# Side-chain swaps in an antibody Fv against regX3

The target is sensory transduction protein regX3, from Bacillota.

Target sequence: MKLNEEEKKIFEDFLSFLQLHPELKKWELSSEPVLSLPDLEIDPSQRLVRCNQKEVGLTAKEYSLLCLLTVNNGRVLTYSQIYEKVWGEALTINERGTIGYHVRNLRKKLYSADPHHPFIIESVREVGYRFQTTS

Starting Fv, numbered sequentially along each chain: VH: QVQLVQSGAEVKKPGASVKVSCKASGYTFEDDPIHWVRQAPGQGLEWVGWIRTDRGYPFYAQKFRGRVTMTRDTSISTAYMELSRLRSDDTAVYYCARDEKKGIIVYLAYWGRGTLVTVSS VL: QAVLTQPPSVSGAPGQRVTISCTGSSSDIDDEYYFHWYQQLPGTAPKLLIYGNDQRPSGVPDRFSGSKSGTSASLAITGLQAEDEADYYCQSRDLSRNDEVFGGGTQLTVL

Folding the sequences together gives this model.
Amino acid sequence: MKLNEEEKKIFEDFLSFLQLHPELKKWELSSEPVLSLPDLEIDPSQRLVRCNQKEVGLTAKEYSLLCLLTVNNGRVLTYSQIYEKVWGEALTINERGTIGYHVRNLRKKLYSADPHHPFIIESVREVGYRFQTTS
Amino acid sequence: QVQLVQSGAEVKKPGASVKVSCKASGYTFEDDPIHWVRQAPGQGLEWVGWIRTDRGYPFYAQKFRGRVTMTRDTSISTAYMELSRLRSDDTAVYYCARDEKKGIIVYLAYWGRGTLVTVSS
Amino acid sequence: QAVLTQPPSVSGAPGQRVTISCTGSSSDIDDEYYFHWYQQLPGTAPKLLIYGNDQRPSGVPDRFSGSKSGTSASLAITGLQAEDEADYYCQSRDLSRNDEVFGGGTQLTVL
Repeated sequence: MKLNEEEKKIFEDFLSFLQLHPELKKWELSSEPVLSLPDLEIDPSQRLVRCNQKEVGLTAKEYSLLCLLTVNNGRVLTYSQIYEKVWGEALTINERGTIGYHVRNLRKKLYSADPHHPFIIESVREVGYRFQTTS
Repeated sequence: QVQLVQSGAEVKKPGASVKVSCKASGYTFEDDPIHWVRQAPGQGLEWVGWIRTDRGYPFYAQKFRGRVTMTRDTSISTAYMELSRLRSDDTAVYYCARDEKKGIIVYLAYWGRGTLVTVSS
Repeated sequence: QAVLTQPPSVSGAPGQRVTISCTGSSSDIDDEYYFHWYQQLPGTAPKLLIYGNDQRPSGVPDRFSGSKSGTSASLAITGLQAEDEADYYCQSRDLSRNDEVFGGGTQLTVL
């Protein structure tokens, strides 16, 4: 399923609203029926991820990370933004290390599904992470 | 027998563009991505990117994003790499290489002979 | 970006054993990644020598062997011959950038 320009703007506004209201964190991050990018499909209704049409088994944290990053495609998310959205309001002394561990495993699972996936979860040094496509 | 035949040497001025071709034979072109790797004189190998030949999706090394375009034409089993806004430090031999997979292990099994691109004023 | 560090040069006499190291300097190179090795004779394109840490493609003599320990890889050449004089490159993948990464290369001289 593809989003037109108006639907994309509405979706982005909704995500920004959710970021400002962390008390809603228990809801599904994506209300999109299916997010489809080059060789990546996310179906939130089934919590299903396919990379190059091959199902990818993700943990709850890895799934939440992938969803958060993909709906913000091209935008850098800070460590604090990621931690608050995926882990909630709990404070920690090592949010960077916790995020890094899960990102590392997520990258490995995506690589295992398709070593030639045309997207990247990029580390932005000292800031956070960014999802990008190159097609 | 797998072969990758590259286009001939190019001499360009700074600011120009160059387009190098790589014609594949001896296998099904759409089955495996084509990588581009360059080597400046007296230097090591530097990966530029790859293109999936089945769907034409490229992936570029960060250093080259915005300056490189990789395409392919499946009707003639040919991959292309175009590099724009050339600088003198783009002078290099540009190789195409076909990758090969064994499960998730991906390696550059077959290489073209290279195309020398010289950028000088 | 991940960096793969190789010694700039190594040398050995005919019949000796030499090793070439390849060490990852980035946390994004980890022990689950695969290393590959390429031989480049003077004036020629690189040629695959070892893939998947320790696998030899058909036609590569068994005196070439690869190994890996953690984020470091090693190419060993036993029974060194004059024709082994070449440049050797290791390669692995940086999953954080989805890049293929080459080491800086090692020039092998046969004395």

Every structure here, and every gain, loss or lack of change, is computed rather than measured.

## 1. Heavy p.Ile104Phe and light p.Asn98Met

In the starting design, which is the first reference, heavy Ile104 in CDR-H3 rests against target Ser112 and makes a backbone hydrogen bond to target Tyr111. Light Asn98 in CDR-L3 hydrogen-bonds to the backbone of target His117 and lies against target Ile120.

Together the swaps give a predicted loss, and both are dropped. Heavy Phe104 keeps the old contacts, but light Met98 loses the hydrogen bond and only grazes target Ile120. Light Leu95 also comes away from target Tyr111. The missing amide is the likely cause, although neither swap is tested alone.

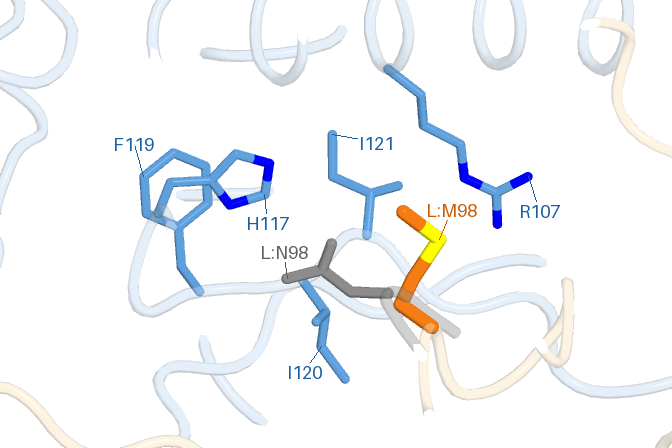
Light p.Asn98Met, with the old side chain in gray, the new one in orange, and target Arg107, His117, Phe119, Ile120 and Ile121 in blue. Here and below, any dashes link polar atoms that lie close in one sampled model; the text follows the consensus of the predictions, so the two can differ.

## 2. Light p.Asp28Glu

Light Asp28 in CDR-L1 has no lasting contact with the target. Predicted binding is essentially unchanged, so the reference stays. Glutamate finds no stable partner either, which suggests that a longer side chain of the same charge adds little here.

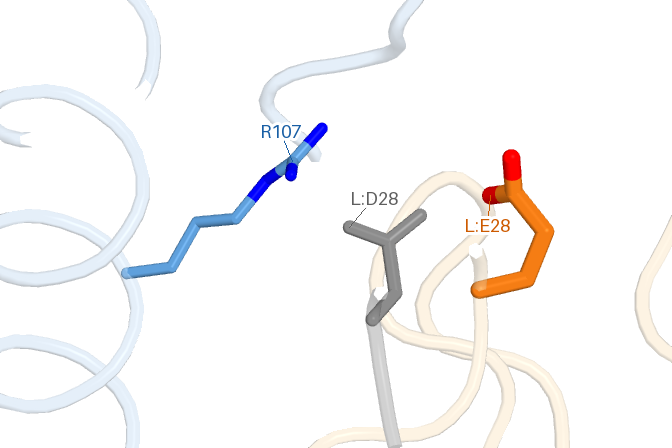
Light p.Asp28Glu, shown with target Arg107.

## 3. Heavy p.Asp99Ile

Heavy Asp99 in CDR-H3 hydrogen-bonds to target His116. The swap is neutral in the prediction and is not kept. Isoleucine lies against target His116, while heavy His35 gains a hydrogen bond to it. One polar partner may simply be standing in for another.

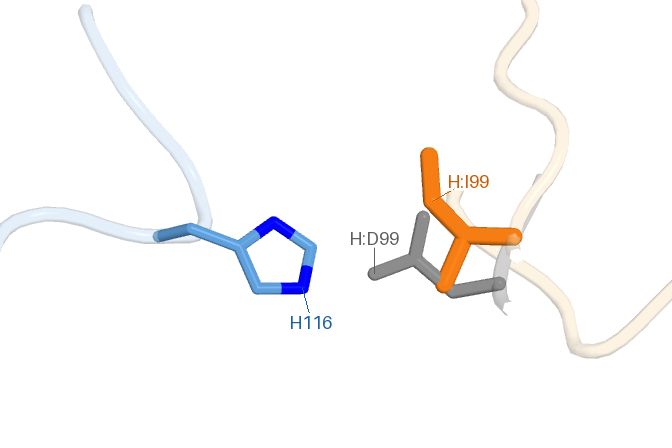
Heavy p.Asp99Ile, shown with target His116.

## 4. Heavy p.Asp99Tyr and light p.Ser96Gly

This variant replaces heavy Asp99, the hydrogen-bond partner of target His116, along with light Ser96 in CDR-L3, which brushes target Arg107, Ile121, Glu122 and Ser123.

It is a poorer predicted binder than the reference and is set aside. Heavy Tyr99 meets target His116 and heavy His35 again gains its hydrogen bond, but heavy Lys101 now sits near the like charge of target Lys54. Light Gly96 makes only faint contacts. Tyrosine's bulk, charge repulsion or a looser loop at the glycine could each contribute, and the variant cannot separate them.

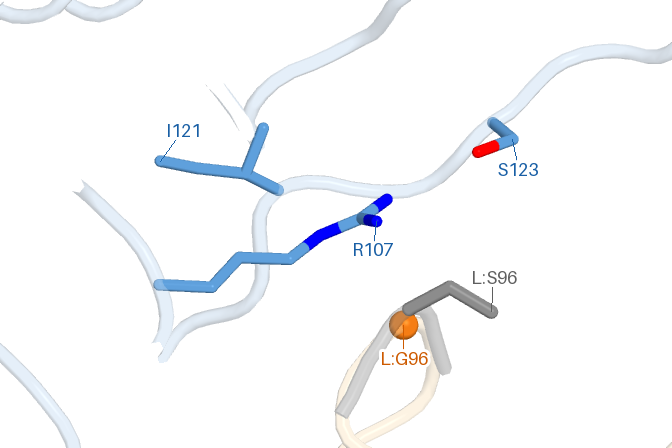
Light p.Ser96Gly, shown with target Arg107, Ile121 and Ser123.

## 5. Heavy p.Arg52Lys and heavy p.Ile105Pro

Heavy Arg52 in CDR-H2 forms salt bridges with target Asp39 and Asp114 and leans on target His116. Heavy Ile105 in CDR-H3 has no consistent target contact.

The result is a predicted gain, and both swaps enter the reference. Heavy Lys52 preserves the arginine's contacts, while heavy Pro105 just reaches target Tyr111. Packing against target His117 passes from heavy Trp50 to light Asn98. Lysine may fit the acidic site more easily, or proline may steady the loop, but neither can be credited alone.

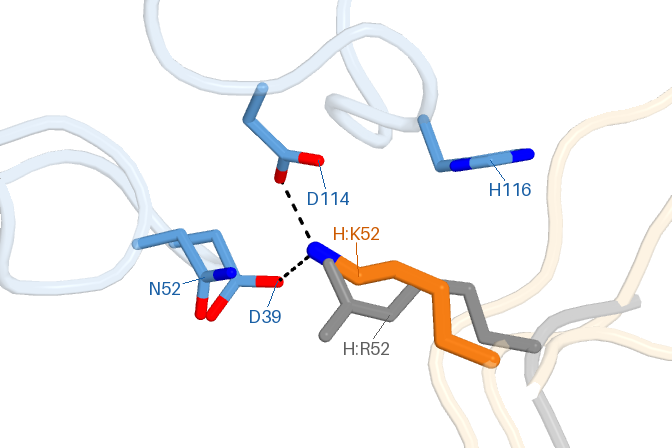
Heavy p.Arg52Lys, shown with target Asp39, Asn52, Asp114 and His116.

## 6. Heavy p.Val106Pro

In the new reference, heavy Val106 in CDR-H3 sits against target Pro115. A large predicted loss follows the swap, so valine stays. Heavy Pro106 itself contacts target Pro115 and His116, but heavy Ile104 loses its packing against target Tyr111 and Ser112. Proline restricts the backbone and removes an amide hydrogen, so it probably reshapes the loop at its neighbour's expense.

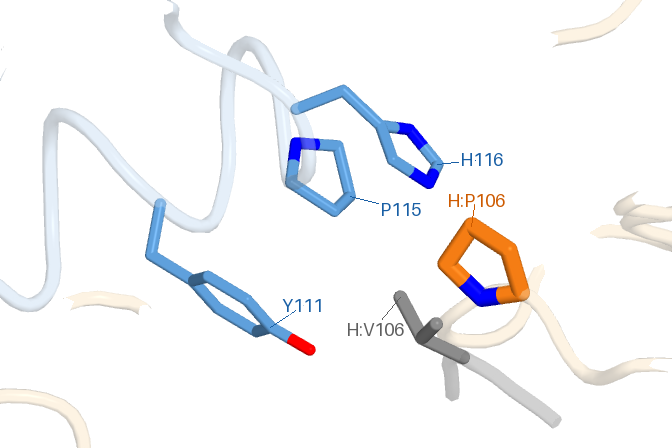
Heavy p.Val106Pro, shown with target Tyr111, Pro115 and His116.

## 7. Light p.Arg93His

Light Arg93 in CDR-L3 lies against target Tyr111 and hydrogen-bonds to the backbone of target Pro115.

This variant is a better predicted binder and becomes the reference. Histidine keeps the tyrosine contact and gives up the hydrogen bond. Elsewhere, heavy Trp50 gains packing against target His117 and Pro118, and heavy Lys52 gains a hydrogen bond to the backbone of target His116. The more compact side chain may let this target loop settle against the heavy chain.

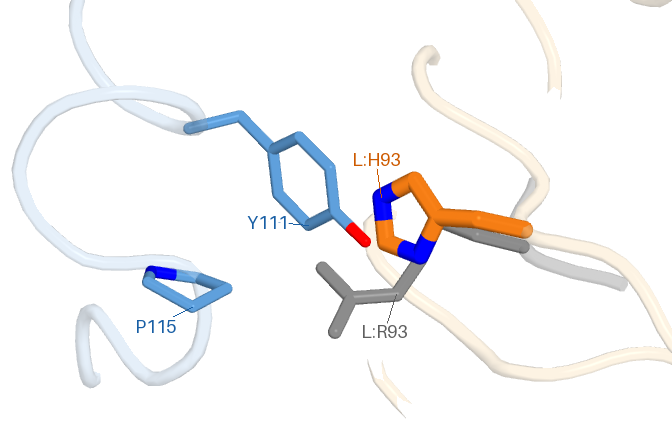
Light p.Arg93His, shown with target Tyr111 and Pro115.

## 8. Heavy p.Asp99Val

Heavy Asp99 still hydrogen-bonds to target His116 in the reference. Swapping it for valine brings a predicted gain and is carried forward.

Valine only skims target His116, but heavy His35 now hydrogen-bonds to that residue and heavy Val106 closes against it. The new bond cannot explain the gain alone, since it also appears with isoleucine and tyrosine. A small, uncharged residue may avoid the cost of burying an acid while leaving its neighbours room. The earlier swaps were made on a different reference, however, so the role of size is uncertain.

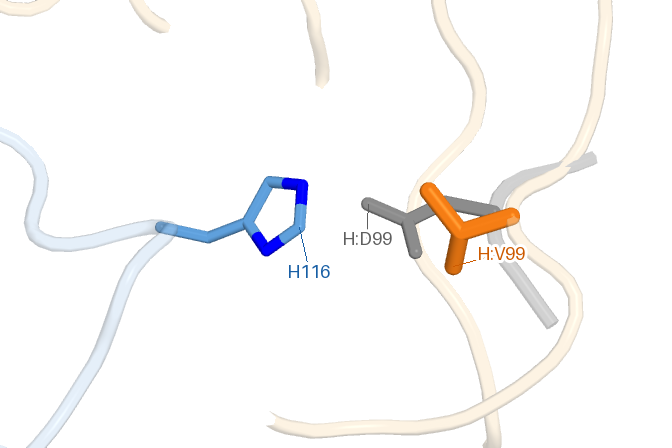
Heavy p.Asp99Val, shown with target His116.

## 9. Heavy p.Gly103Asp

Heavy Gly103 in CDR-H3 makes a glancing contact with target Pro115. The variant is a comparable predicted binder, and glycine is retained. Aspartate forms a salt bridge with target Lys54, but the cost of shedding water or losing glycine's backbone freedom may cancel the benefit.

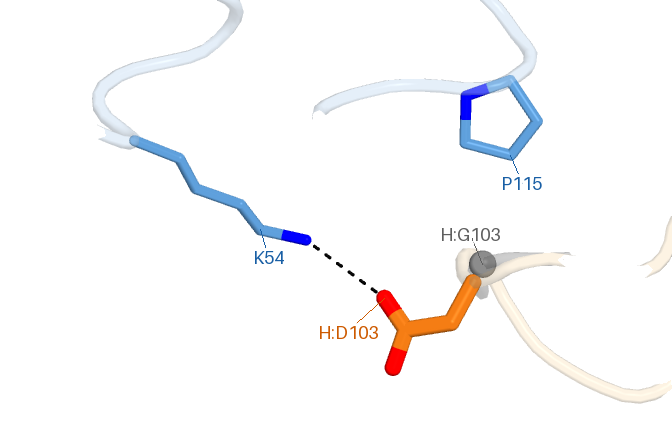
Heavy p.Gly103Asp, shown with target Lys54 and Pro115.

## 10. Heavy p.Pro33His and light p.Asp30Glu

Heavy Pro33 in CDR-H1 rests on target His116, and light Asp30 in CDR-L1 forms salt bridges with target Arg104 and Lys108.

Predicted binding holds level, and neither swap is kept. Heavy His33 maintains the contact with target His116. Light Glu30 lies along both basic residues but pairs its charge only with target Lys108. Added packing may offset the lost bridge, though the swaps could also mask each other.

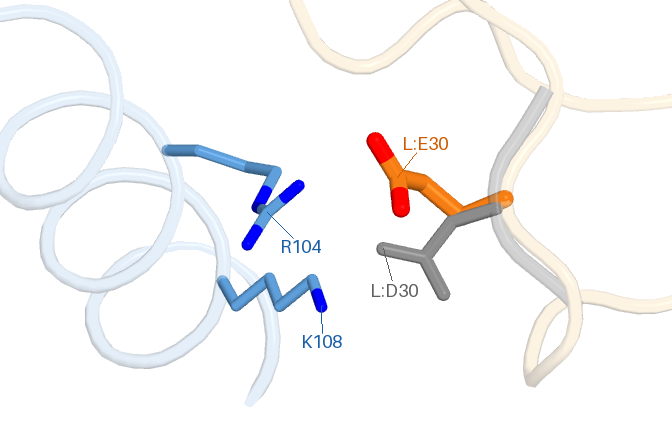
Light p.Asp30Glu, shown with target Arg104 and Lys108.

## 11. Heavy p.Ile104Thr

Heavy Ile104 now sits against target Tyr111 and Pro115. With threonine there is no clear predicted change, and the reference stands. The same contacts persist, so a smaller, more polar branched side chain seems able to cover this surface.

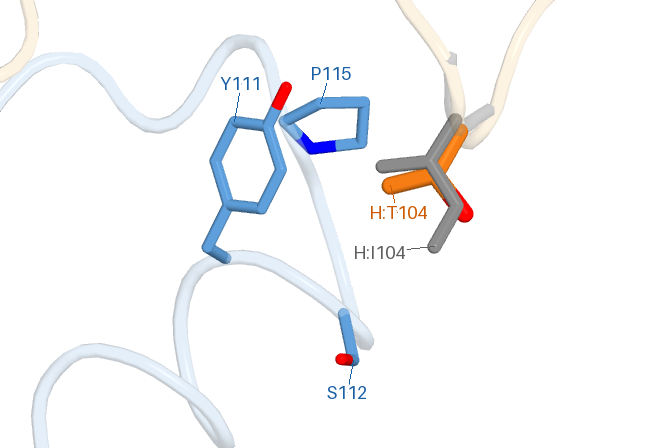
Heavy p.Ile104Thr, shown with target Tyr111, Ser112 and Pro115.

## 12. Light p.Glu32Asp

Light Glu32 in CDR-L1 has only marginal contact with target Lys108 in the reference. Shortening it is predicted to be neutral, and the swap is not adopted. Aspartate does form a salt bridge with target Lys108, which may add little because light Asp30 already pairs with that lysine.

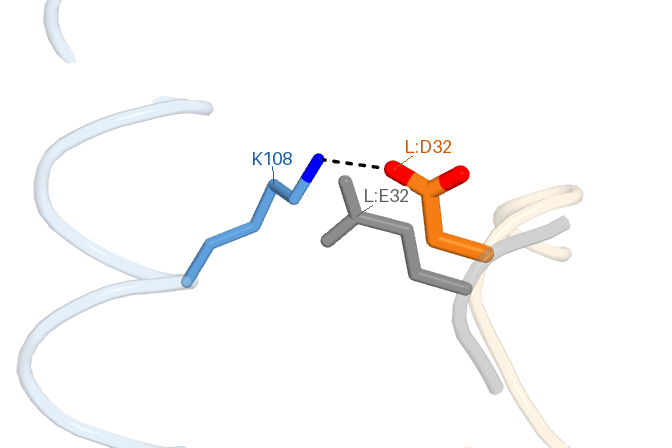
Light p.Glu32Asp, shown with target Lys108.

## 13. Light p.Glu32Gln

Light Glu32, which grazes target Lys108, is here exchanged for its uncharged amide counterpart. The prediction shows neither gain nor loss, so glutamate remains. Glutamine brushes target Lys108 and Ser112. Taken with the aspartate variant, this suggests that charge at this position matters little.

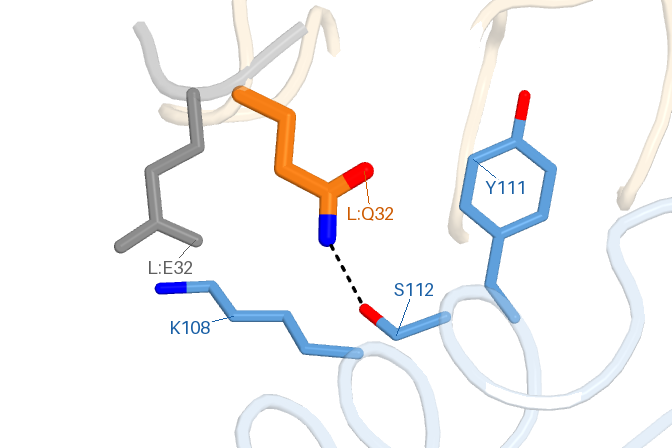
Light p.Glu32Gln, shown with target Lys108, Tyr111 and Ser112.

## 14. Heavy p.Phe59Met

Heavy Phe59 in CDR-H2 presses against target Ile120 and Thr134. The variant roughly matches the reference as a predicted binder and does not replace it. Methionine contacts target Pro118, Phe119 and Thr134, and light Asn98 gains a hydrogen bond to target His117. The flexible nonpolar chain appears to trade one patch of packing for another of similar value.

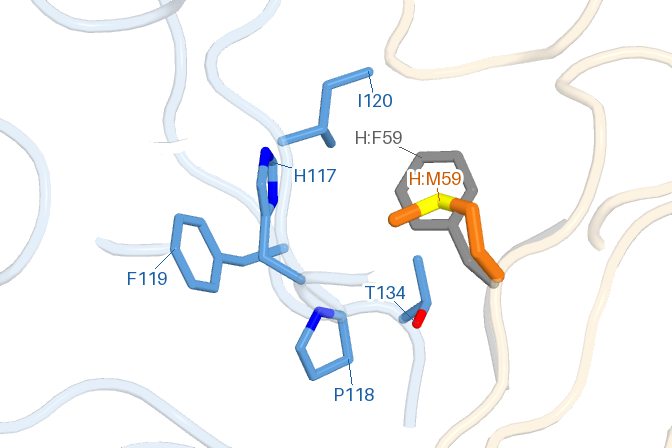
Heavy p.Phe59Met, shown with target His117, Pro118, Phe119, Ile120 and Thr134.

## 15. Light p.Ser96Thr

Light Ser96 lightly touches target Arg107, Ile120 and Ile121. Predicted binding stays about the same with threonine, and serine is kept. Threonine makes fuller contact with target Arg107, but a small added contact with a flexible side chain is probably worth little.

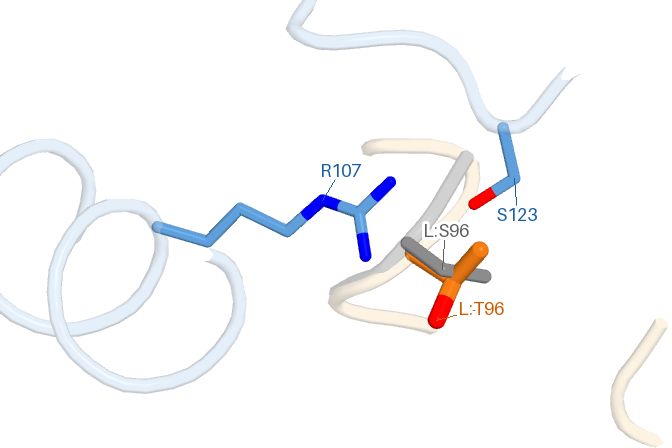
Light p.Ser96Thr, shown with target Arg107 and Ser123.

## 16. Heavy p.Ile104Leu

Heavy Ile104, in contact with target Tyr111 and Pro115, is swapped for its isomer. The predicted effect is neutral, leaving the reference as it is. Leucine keeps those contacts and adds target Ser112. As with threonine, the exact shape of the side chain seems to be of minor importance.

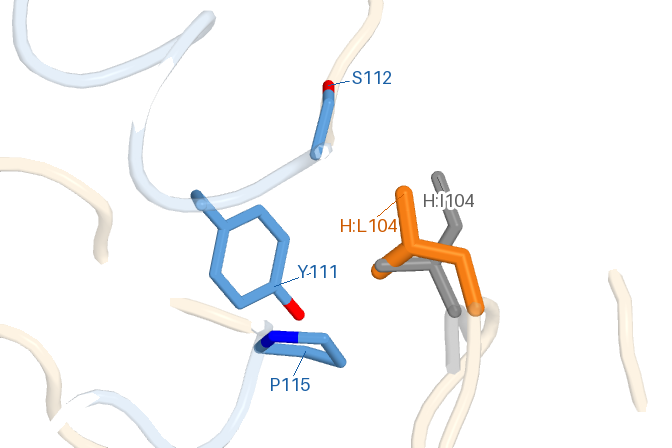
Heavy p.Ile104Leu, shown with target Tyr111, Ser112 and Pro115.

## The resulting design

The best design is variant 8, a far better predicted binder than the start, with a confidently modelled interface. It carries heavy p.Arg52Lys, p.Asp99Val and p.Ile105Pro, plus light p.Arg93His.

Final sequence: VH: QVQLVQSGAEVKKPGASVKVSCKASGYTFEDDPIHWVRQAPGQGLEWVGWIKTDRGYPFYAQKFRGRVTMTRDTSISTAYMELSRLRSDDTAVYYCARVEKKGIPVYLAYWGRGTLVTVSS VL: QAVLTQPPSVSGAPGQRVTISCTGSSSDIDDEYYFHWYQQLPGTAPKLLIYGNDQRPSGVPDRFSGSKSGTSASLAITGLQAEDEADYYCQSHDLSRNDEVFGGGTQLTVL

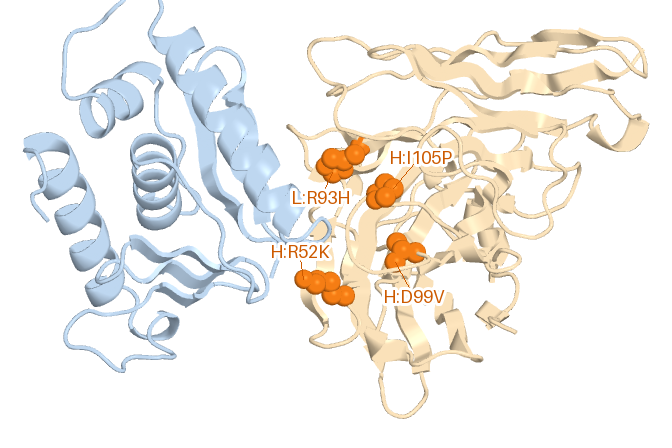
The whole final complex, with the target in pale blue, the binder in pale orange and side chains that differ from the start as orange spheres.

## What the predictions favor against regX3

The modelled interface centres on the target loop from Asp114 to Pro118. Heavy Pro33, Trp50, Lys52 and Val106 surround target His116, and heavy His35 hydrogen-bonds to it. The predictions favor compact residues beside this loop: valine at heavy 99 and histidine at light 93. Each gives up a hydrogen bond of its own while other residues gain contacts. Heavy Lys52 and Pro105 are favored as a pair.

Around that centre, the models match charges. Basic heavy Lys52 meets target Asp39 and Asp114, heavy Arg55 meets target Asp39, and heavy framework Arg65 meets target Glu122. Acidic light Asp30 faces target Arg104 and Lys108. Aromatic or nonpolar packing comes from heavy Tyr57 and Phe59 and light Leu95, although of these only heavy 59 is varied, and it also accepts methionine. Heavy 104 tolerates isoleucine, leucine or threonine against target Tyr111 and Pro115.

The predictions argue most strongly against proline at heavy 106. With less certainty, because the evidence comes from paired swaps, they favor keeping the hydrogen-bonding amide of light Asn98 and avoiding tyrosine at heavy 99 combined with glycine at light 96. Extra salt bridges from heavy 103 or light 32 bring no clear predicted gain, so the fit around target His116 appears to matter more than added charge pairs.